Q: A phenylalanine sits on a helix of the target, within reach of two binder helices. What are these proteins?

A: The target is the flagellar biosynthesis protein FlgF from Hyphomicrobiales, possibly one domain of it, and the binder is a 93-residue minibinder. Every structure and change in binding here is computed, not measured.

Q: The target sequence is: MVSTYTSYQMITRDLDLSLKRVESQPFVQRETEYYLENIENVKSIDEFVEDRRLFNYAMKAFGLEDMAYAKAFMVKLLKEGVEDSGSFANTLSDQRYKDFAETFDFARYGETATVFDRTRQGTVDKYLRQTLEQDAGETNEGVRLALYFERKAPELTSMYGILADTALAKVVRTSFGLPESFALLDIDKQVEILGKKLDIEDLADPEELSKFLTRFTSMWEIENPTTSSVSNLSILFGQPTEYGISTDVLLTMQQLKF

The starting binder is: SKEEFAERIFDLLEKLFGDEGEEYLAPMKRIVRKIVENSSDEAAAELLEEFIKFARKDQKGDAFALLIKLSSELDIDEEFEEDIEELDELLEE

Here is the predicted structure of the unmutated complex.
């Protein structure tokens, strides 16, 4: 089995090549071609939401594909836009909704909302990156977390911003061998402790970020060894235990808290 | 128990939506019950903690987003899917 570190390195050693491989997948290629050929012709929110191929593509680009079936929710989001502080997008804790409405800003631009680079190639770039991250996570969640952190790193300006994002906080805790109970500490104490271990400005330097994520992927492997599936396999030969909401749903719930 | 957690969530939904959101309550309660029935006690407790936060801060939109998002992770039955669809359609006002 390929380790978390090695898997991450294989992807990021040549990220452009990795993204080109994603783009060349038959399904991805077809949906990307459809998106670029048709997105500029979308003149209204209703046209956007009703073209399920275009809308699903855009929603996946922003990590919102699980909300694509919520048409009225997304129509309300797009209609109200982002300029009014009381708009629906501005009342939601998850920033991805606001980012989506800012990108497909029909409230401000009307019929011309979809003719910008951000709605065309900019969205394609996001879709391909999301697909790369999701594909990686299907075999190793640690690799997905590392790729996610690498993507978010240029936006990070404070430890508070990291701790407000459940996935980013998990990367930092894992990197320094901190237990999950660390998250129960007062947020100011978490920041104080982590500030002694990590300089946020180092994450803006590609070389320092790479060193940090090497640390993360190594620590992730220690805590989540790839051979653990052998133990789970022996459980499959016995009676399965049926539990309620899956671990993925619990992780999703935790992300929505922030 | 998770049955007690569900009843606590129902009370919180009534606090959140009882003034101007009465039409959302029935589908939301059916959705919550199905989620809790298909969850561990620990997951149900986490769900309760989220709704406590939503109620304290009057975060109606976050409550919608959570329930709708959880349906993508849960393949419970057709009735659950119909309740989610009903909930979303109520936002067309």
């Amino acid at each position: 089995m390929v380790s978390t570190y090695t898997s991450y390195q294989m992807i990021t050693r040549d990220l452009d090549l990795s993204l080109k491989r994603v783009e060349s997948q038959p399904f991805v290629q077809r949906e990307t071609e459809y998106y670029l050929e048709n997105i500029e012709n979308v003149k209204s929110i209703d046209e956007f939401v009703e073209d399920r191929r275009l809308f699903n593509y855009a929603m996946k680009a922003f990590g919102l594909e699980d909300m694509a079936y919520a048409k009225a929710f997304m129509v309300k989001l797009l209609k109200e836009g982002v300029e009014d502080s009381g708009s629906f997008a501005n009342t939601l804790s998850d920033q991805r909704y606001k980012d989506f409405a800012e990108t497909f800003d029909f409230a401000r631009y009307g019929e011309t909302a979809t003719v910008f680079d951000r709605t065309r190639q900019g969205t394609v770039d996001k879709y391909l990156r999301q697909t790369l991250e999701q594909d990686a996570g299907e075999t190793n969640e640690g690799v997905r977390l590392a790729l996610y952190f690498e993507r978010k790193a240029p936006e990070l300006t404070s430890m508070y911003g990291i701790l407000a994002d459940t996935a980013l906080a998990k990367v930092v805790r894992t990197s320094f061998g901190l237990p999950e109970s660390f998250a129960l500490l007062d947020i100011d104490k978490q920041v104080e402790i982590l500030g002694k271990k990590l300089d946020i400005e180092d994450l803006a330097d590609p070389e320092e970020l790479s060193k940090f994520l090497t640390r993360f992927t190594s620590m992730w492997e220690i805590e989540n060894p790839t051979t653990s599936s052998v133990s789970n396999l022996s459980i499959l030969f016995g009676q399965p235990t049926e539990y309620g909401i899956s671990t993925d749903v619990l992780l999703t719930m935790q992300q929505l808290k922030f | 128990s998770k049955e007690e957690f569900a009843e606590r969530i129902f009370d919180l939904l009534e606090k959140l939506f009882g003034d101007e959101g009465e039409e959302y309550l029935a589908p939301m309660k059916r959705i919550v019950r199905k989620i809790v029935e298909n969850s561990s006690d620990e997951a149900a407790a986490e769900l309760l903690e989220e709704f406590i936060k939503f109620a304290r801060k009057d975060q109606k939109g976050d409550a919608f987003a959570l329930l709708i998002k959880l349906s993508s992770e849960l393949d419970i039955d057709e009735e659950f899917e119909e309740d989610i669809e009903e909930l979303d359609e109520l936002l067309e006002e």

Each step is compared with the parent, the best design so far. Is K69R favourable for binding?

A: Favourable, by prediction, so it is carried forward. In binder helix 4, lysine forms a salt bridge with target D66. Arginine keeps it and also packs against target M67 and I245. The pose shifts and binder E92 leaves target A72, but the arginine's wider reach probably outweighs that.

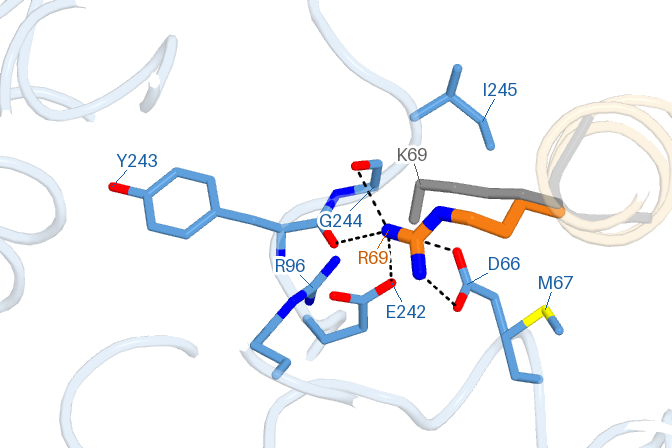
K69R near target D66, M67 and I245, with the old side chain gray, the new one orange and target residues blue. The close-ups each come from a single predicted structure, whose polar contacts are dashed; the text goes by what most predictions agree on, which may be fewer bonds.

Q: Does R8Y with D41Q improve on the parent?

A: No, predicted binding is on a par, and the parent stays. These positions, in helices 1 and 3, make no steady target contact before or after, although the pose shifts.

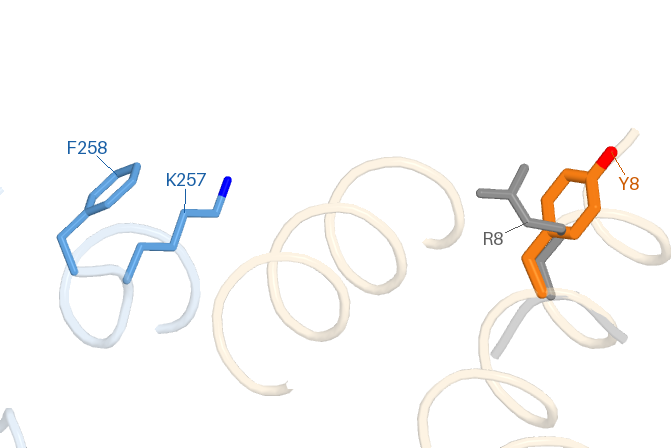
R8Y with target K257 and F258.

Q: If D62Q were built, would it beat the parent?

A: Probably not; it is predicted to fall far short and is dropped. In helix 4, D62 packs against target loop residues L92 and S93 and hydrogen-bonds to S93, including its backbone. Glutamine, longer and uncharged, yields no reliable pose, suggesting that this loop needs a short hydrogen-bond acceptor.

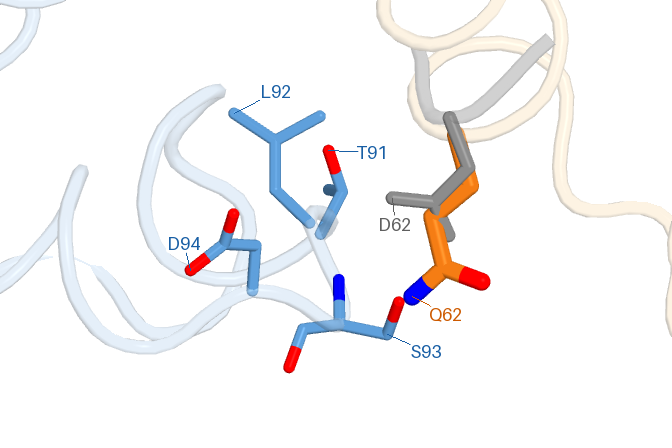
D62Q laid onto the parent's pose, beside target L92 and S93.

Q: How does E85L with D88T affect binding?

A: Very unfavourably, in the prediction, so neither is kept. In helix 5, D88 packs on target A70 and A72 and hydrogen-bonds to the backbone of K71, A72 and F73, as a carboxylate capping the start of a helix can. Threonine only grazes A72. The binder shifts, gaining contacts with target T91 and V249 but losing packing on D66 and Y69. Position 85 has no steady contact either way, so the lost cap is the likelier cause.

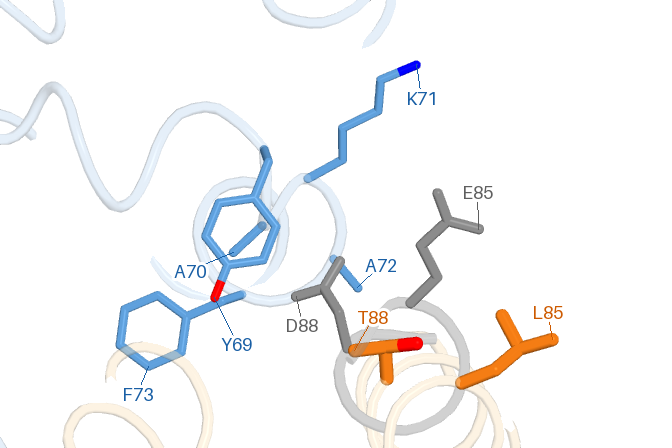
D88T and E85L with target Y69 through F73.

Q: Does the L66W version bind better than the parent?

A: No, predicted binding declines sharply, and it is set aside. Binder L66, in helix 4, just brushes target I245. Tryptophan packs on target Y243 and I245 and hydrogen-bonds to the Y243 backbone. But the pose moves, and despite gains elsewhere, binder F64, I68 and R69 lose their packing on target F73, M67 and D66, respectively. The bulky ring seems to win its contacts at its neighbours' expense.

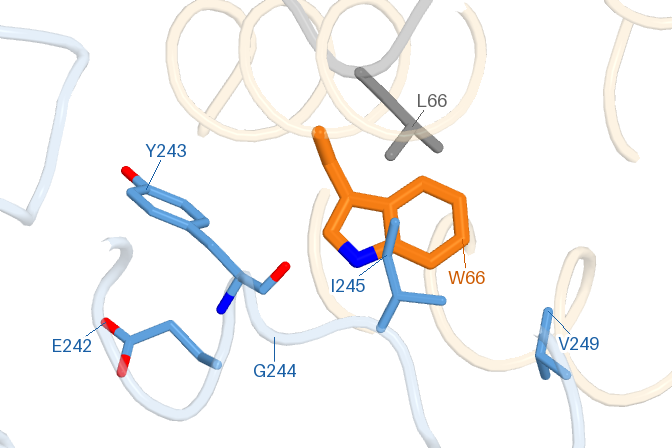
L66W beside target Y243 and I245.

Q: Would a variant with G61A and I76E beat the parent?

A: Most likely, yes; it is predicted to bind better and becomes the parent. In helix 4, glycine only skims target F73, F88 and L92, whereas alanine packs on F88 and L92 in a shifted pose. A methyl group suits that hydrophobic patch and generally stabilizes helices. Loop position 76 has no steady contact before or after, so alanine is the plausible contributor, though it is not tested alone.

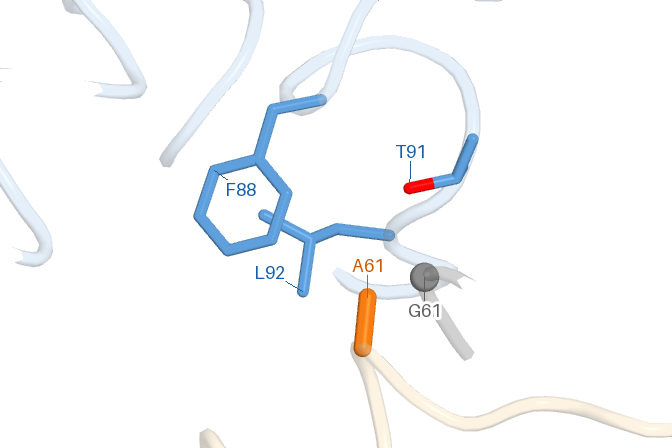
G61A beside target F88, T91 and L92.

Q: Is I68L with E92L favourable or unfavourable?

A: Favourable, as modelled, and both are kept. In helix 4, L68 retains isoleucine's packing on target M67 and F73 and its backbone hydrogen bond to Y69, but gives up packing on Y69 and A70. In helix 5, E92 hardly reaches target A72, while leucine packs on A72, V75 and the side chain of K76. Binder L91 also gains target F88. Better cover of this largely nonpolar surface may explain the gain, but the credit is shared.

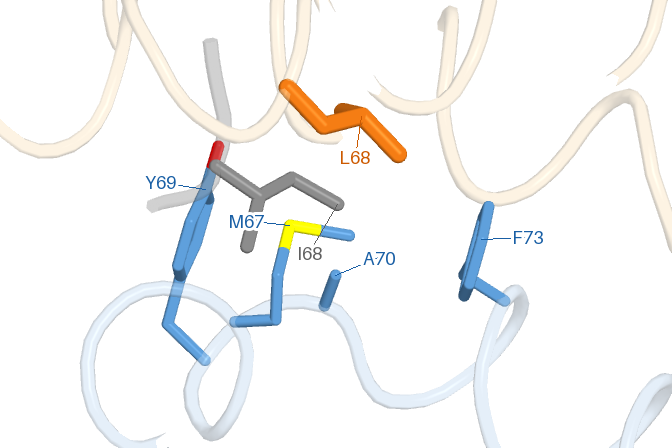
I68L among target M67, Y69, A70 and F73.

Q: Does A43E improve binding over the parent?

A: No, predicted binding declines, so alanine stays. From helix 3 it packs on target L250. Glutamate meets target F237 instead, the pose shifts, and binder S72 leaves target D66. A charged side chain probably suits these hydrophobic neighbours poorly.

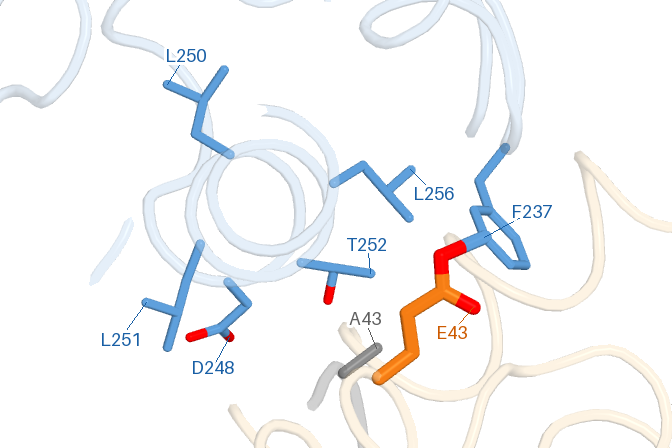
A43E with target F237 and L250.

Q: Would S40T with A65I outdo the parent?

A: Probably not; the pair is predicted to be far weaker and is discarded. Loop residue S40 has no steady contact, while A65, in helix 4, packs on target F73. The variant has no dependable pose. Branched isoleucine may crowd that ring, though the threonine cannot be ruled out.

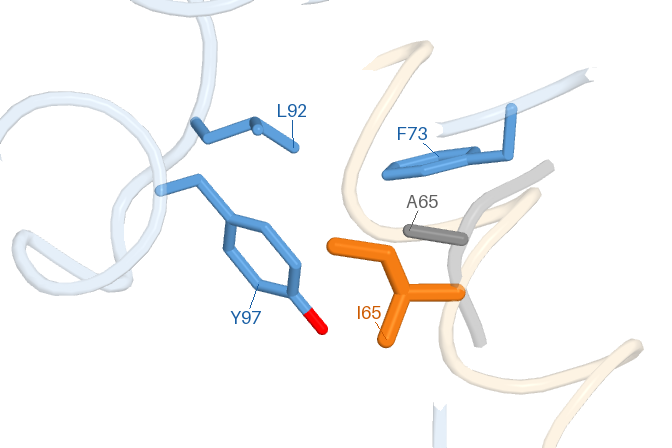
A65I near target F73, L92 and Y97.

Q: Is A55S favourable for binding?

A: It looks neutral in the prediction and is not adopted. Neither side chain at this helix 3 position steadily touches the target. The shifted pose separates binder R69 from the like-charged target R96, with no evident benefit.

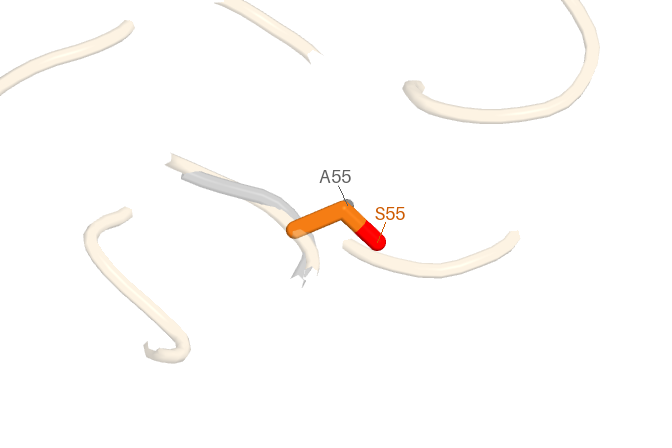
A55S, with no target residue close enough to draw.

Q: Does A43P with L70F bind better than the parent?

A: No, computed binding falls steeply, and the parent stands. A43 packs on target L250, and L70, in helix 4, on target L250 and M253. Neither replacement holds a steady contact, and binder S72 loses target D66 as the pose moves. Proline may distort helix 3, or phenylalanine may fit badly; the two effects cannot be separated.

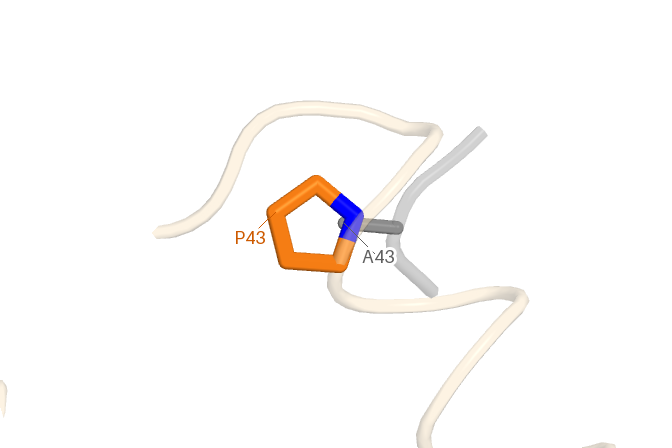
A43P, with the old binder laid onto the new pose and no target residue close enough to draw.

Q: If I84V were built, would it beat the parent?

A: Most likely, yes, by prediction, and it becomes the parent. Both side chains pack on target Y69 from helix 5, valine with one carbon fewer, and binder S72 loses its packing on target D66. These contacts do not explain the gain.

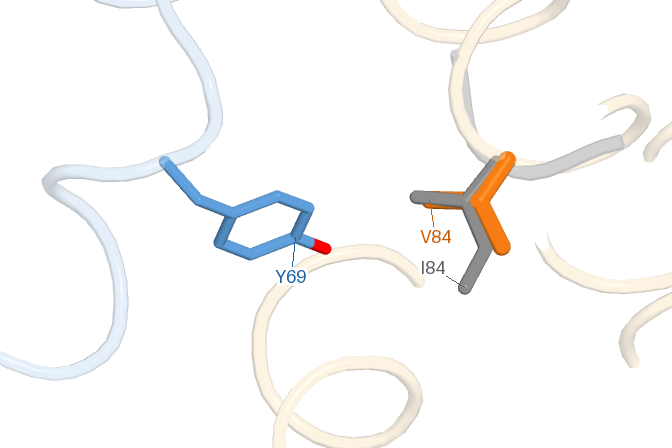
I84V beside target Y69.

Q: Is D62E with E89V favourable or unfavourable?

A: Strongly unfavourable, as computed, so both are dropped. E89, in helix 5, only grazes target A72, whereas D62 hydrogen-bonds to target S93. No trustworthy pose emerges. Glutamate keeps the charge but, like glutamine, adds length, so reach probably matters at 62, although E89V may contribute.

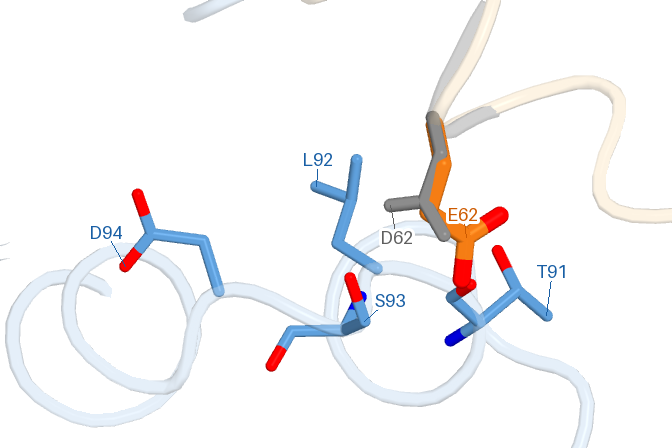
D62E laid onto the parent's pose, beside target L92 and S93.

Q: Does L47I with E73K improve on the parent?

A: No, modelled binding is about level, and neither is kept. In helix 4, lysine turns a like-charge approach to target D66 into a salt bridge. In helix 3, position 47 goes from no steady contact to brushing target M253. As the pose shifts, binder R69 gains a salt bridge with target D94 and contacts with L256. The contacts leave the lack of improvement unexplained.

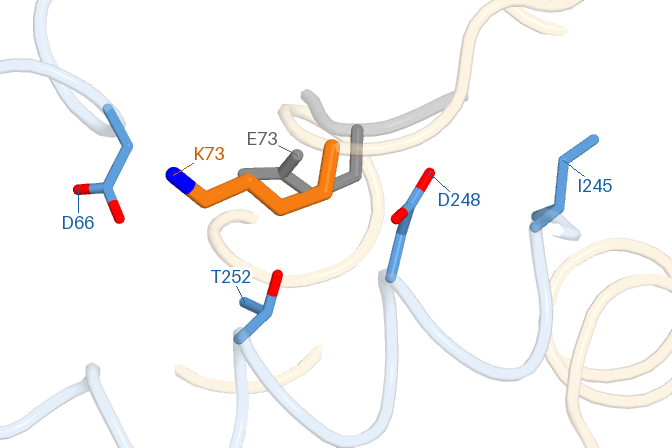
E73K near target D66, I245 and D248.

Q: Would D88Y beat the parent?

A: Probably not; it is expected to bind far more weakly, and aspartate stays. With tyrosine, no convincing pose is found. Like threonine, it lacks the compact carboxylate that hydrogen-bonds to the backbone of target K71, A72 and F73, which likely accounts for both losses.

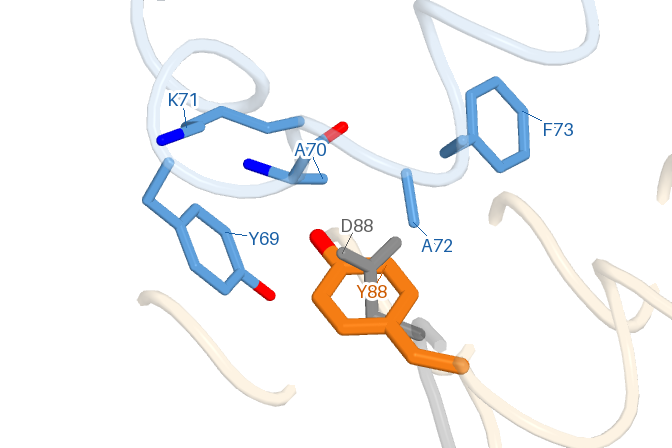
D88Y with target Y69 through F73.

Q: Is E46A favourable for binding?

A: It is predicted to be neutral and is not carried forward. In helix 3, glutamate brushes target L250 and alanine brushes V249, while binder L70 picks up packing on target M253. This position appears peripheral.

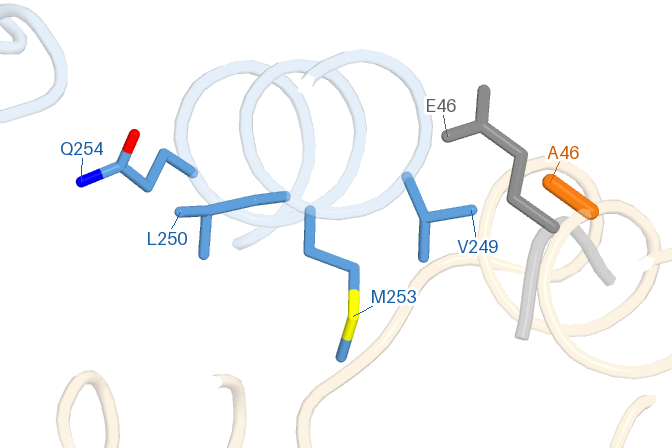
E46A near target V249, L250 and M253.

Q: Which design is best overall?

A: The one carrying G61A, I68L, K69R, I76E, I84V and E92L. It is predicted to bind far better than the start, with a confidently modelled interface.

Its sequence is: SKEEFAERIFDLLEKLFGDEGEEYLAPMKRIVRKIVENSSDEAAAELLEEFIKFARKDQKADAFALLLRLSSELDEDEEFEEDVEELDELLLE

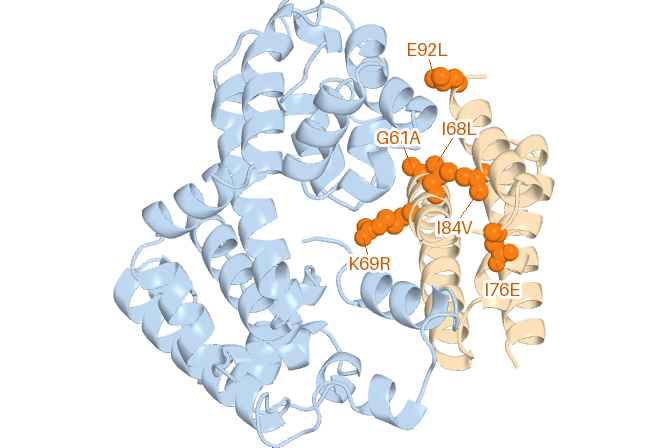
The final complex, with the target pale blue, the binder pale orange and side chains that differ from the start as orange spheres.

Q: What does this target want from a binder?

A: The predictions favour short aspartates at binder 62 and 88, hydrogen-bonding to target S93 and to the backbone of K71 through F73. Between them, they favour nonpolar packing: alanine at 61 against target F88 and L92, alanine at 65 and leucine at 68 against F73, and leucine at 91 and 92 along the helix bearing F73 and K76. Some of these preferences rest on paired mutations. Arginine at 69 suits target D66 and M67, valine at 84 suits Y69, and A43 and L70 cover the helix bearing target V249 and L250.

They disfavour replacing either aspartate, tryptophan at 66 and glutamate at 43. Less certainly, they disfavour proline at 43 and more bulk at 65 or 70. An added contact or salt bridge is no promise of better predicted binding, especially when the pose moves with it.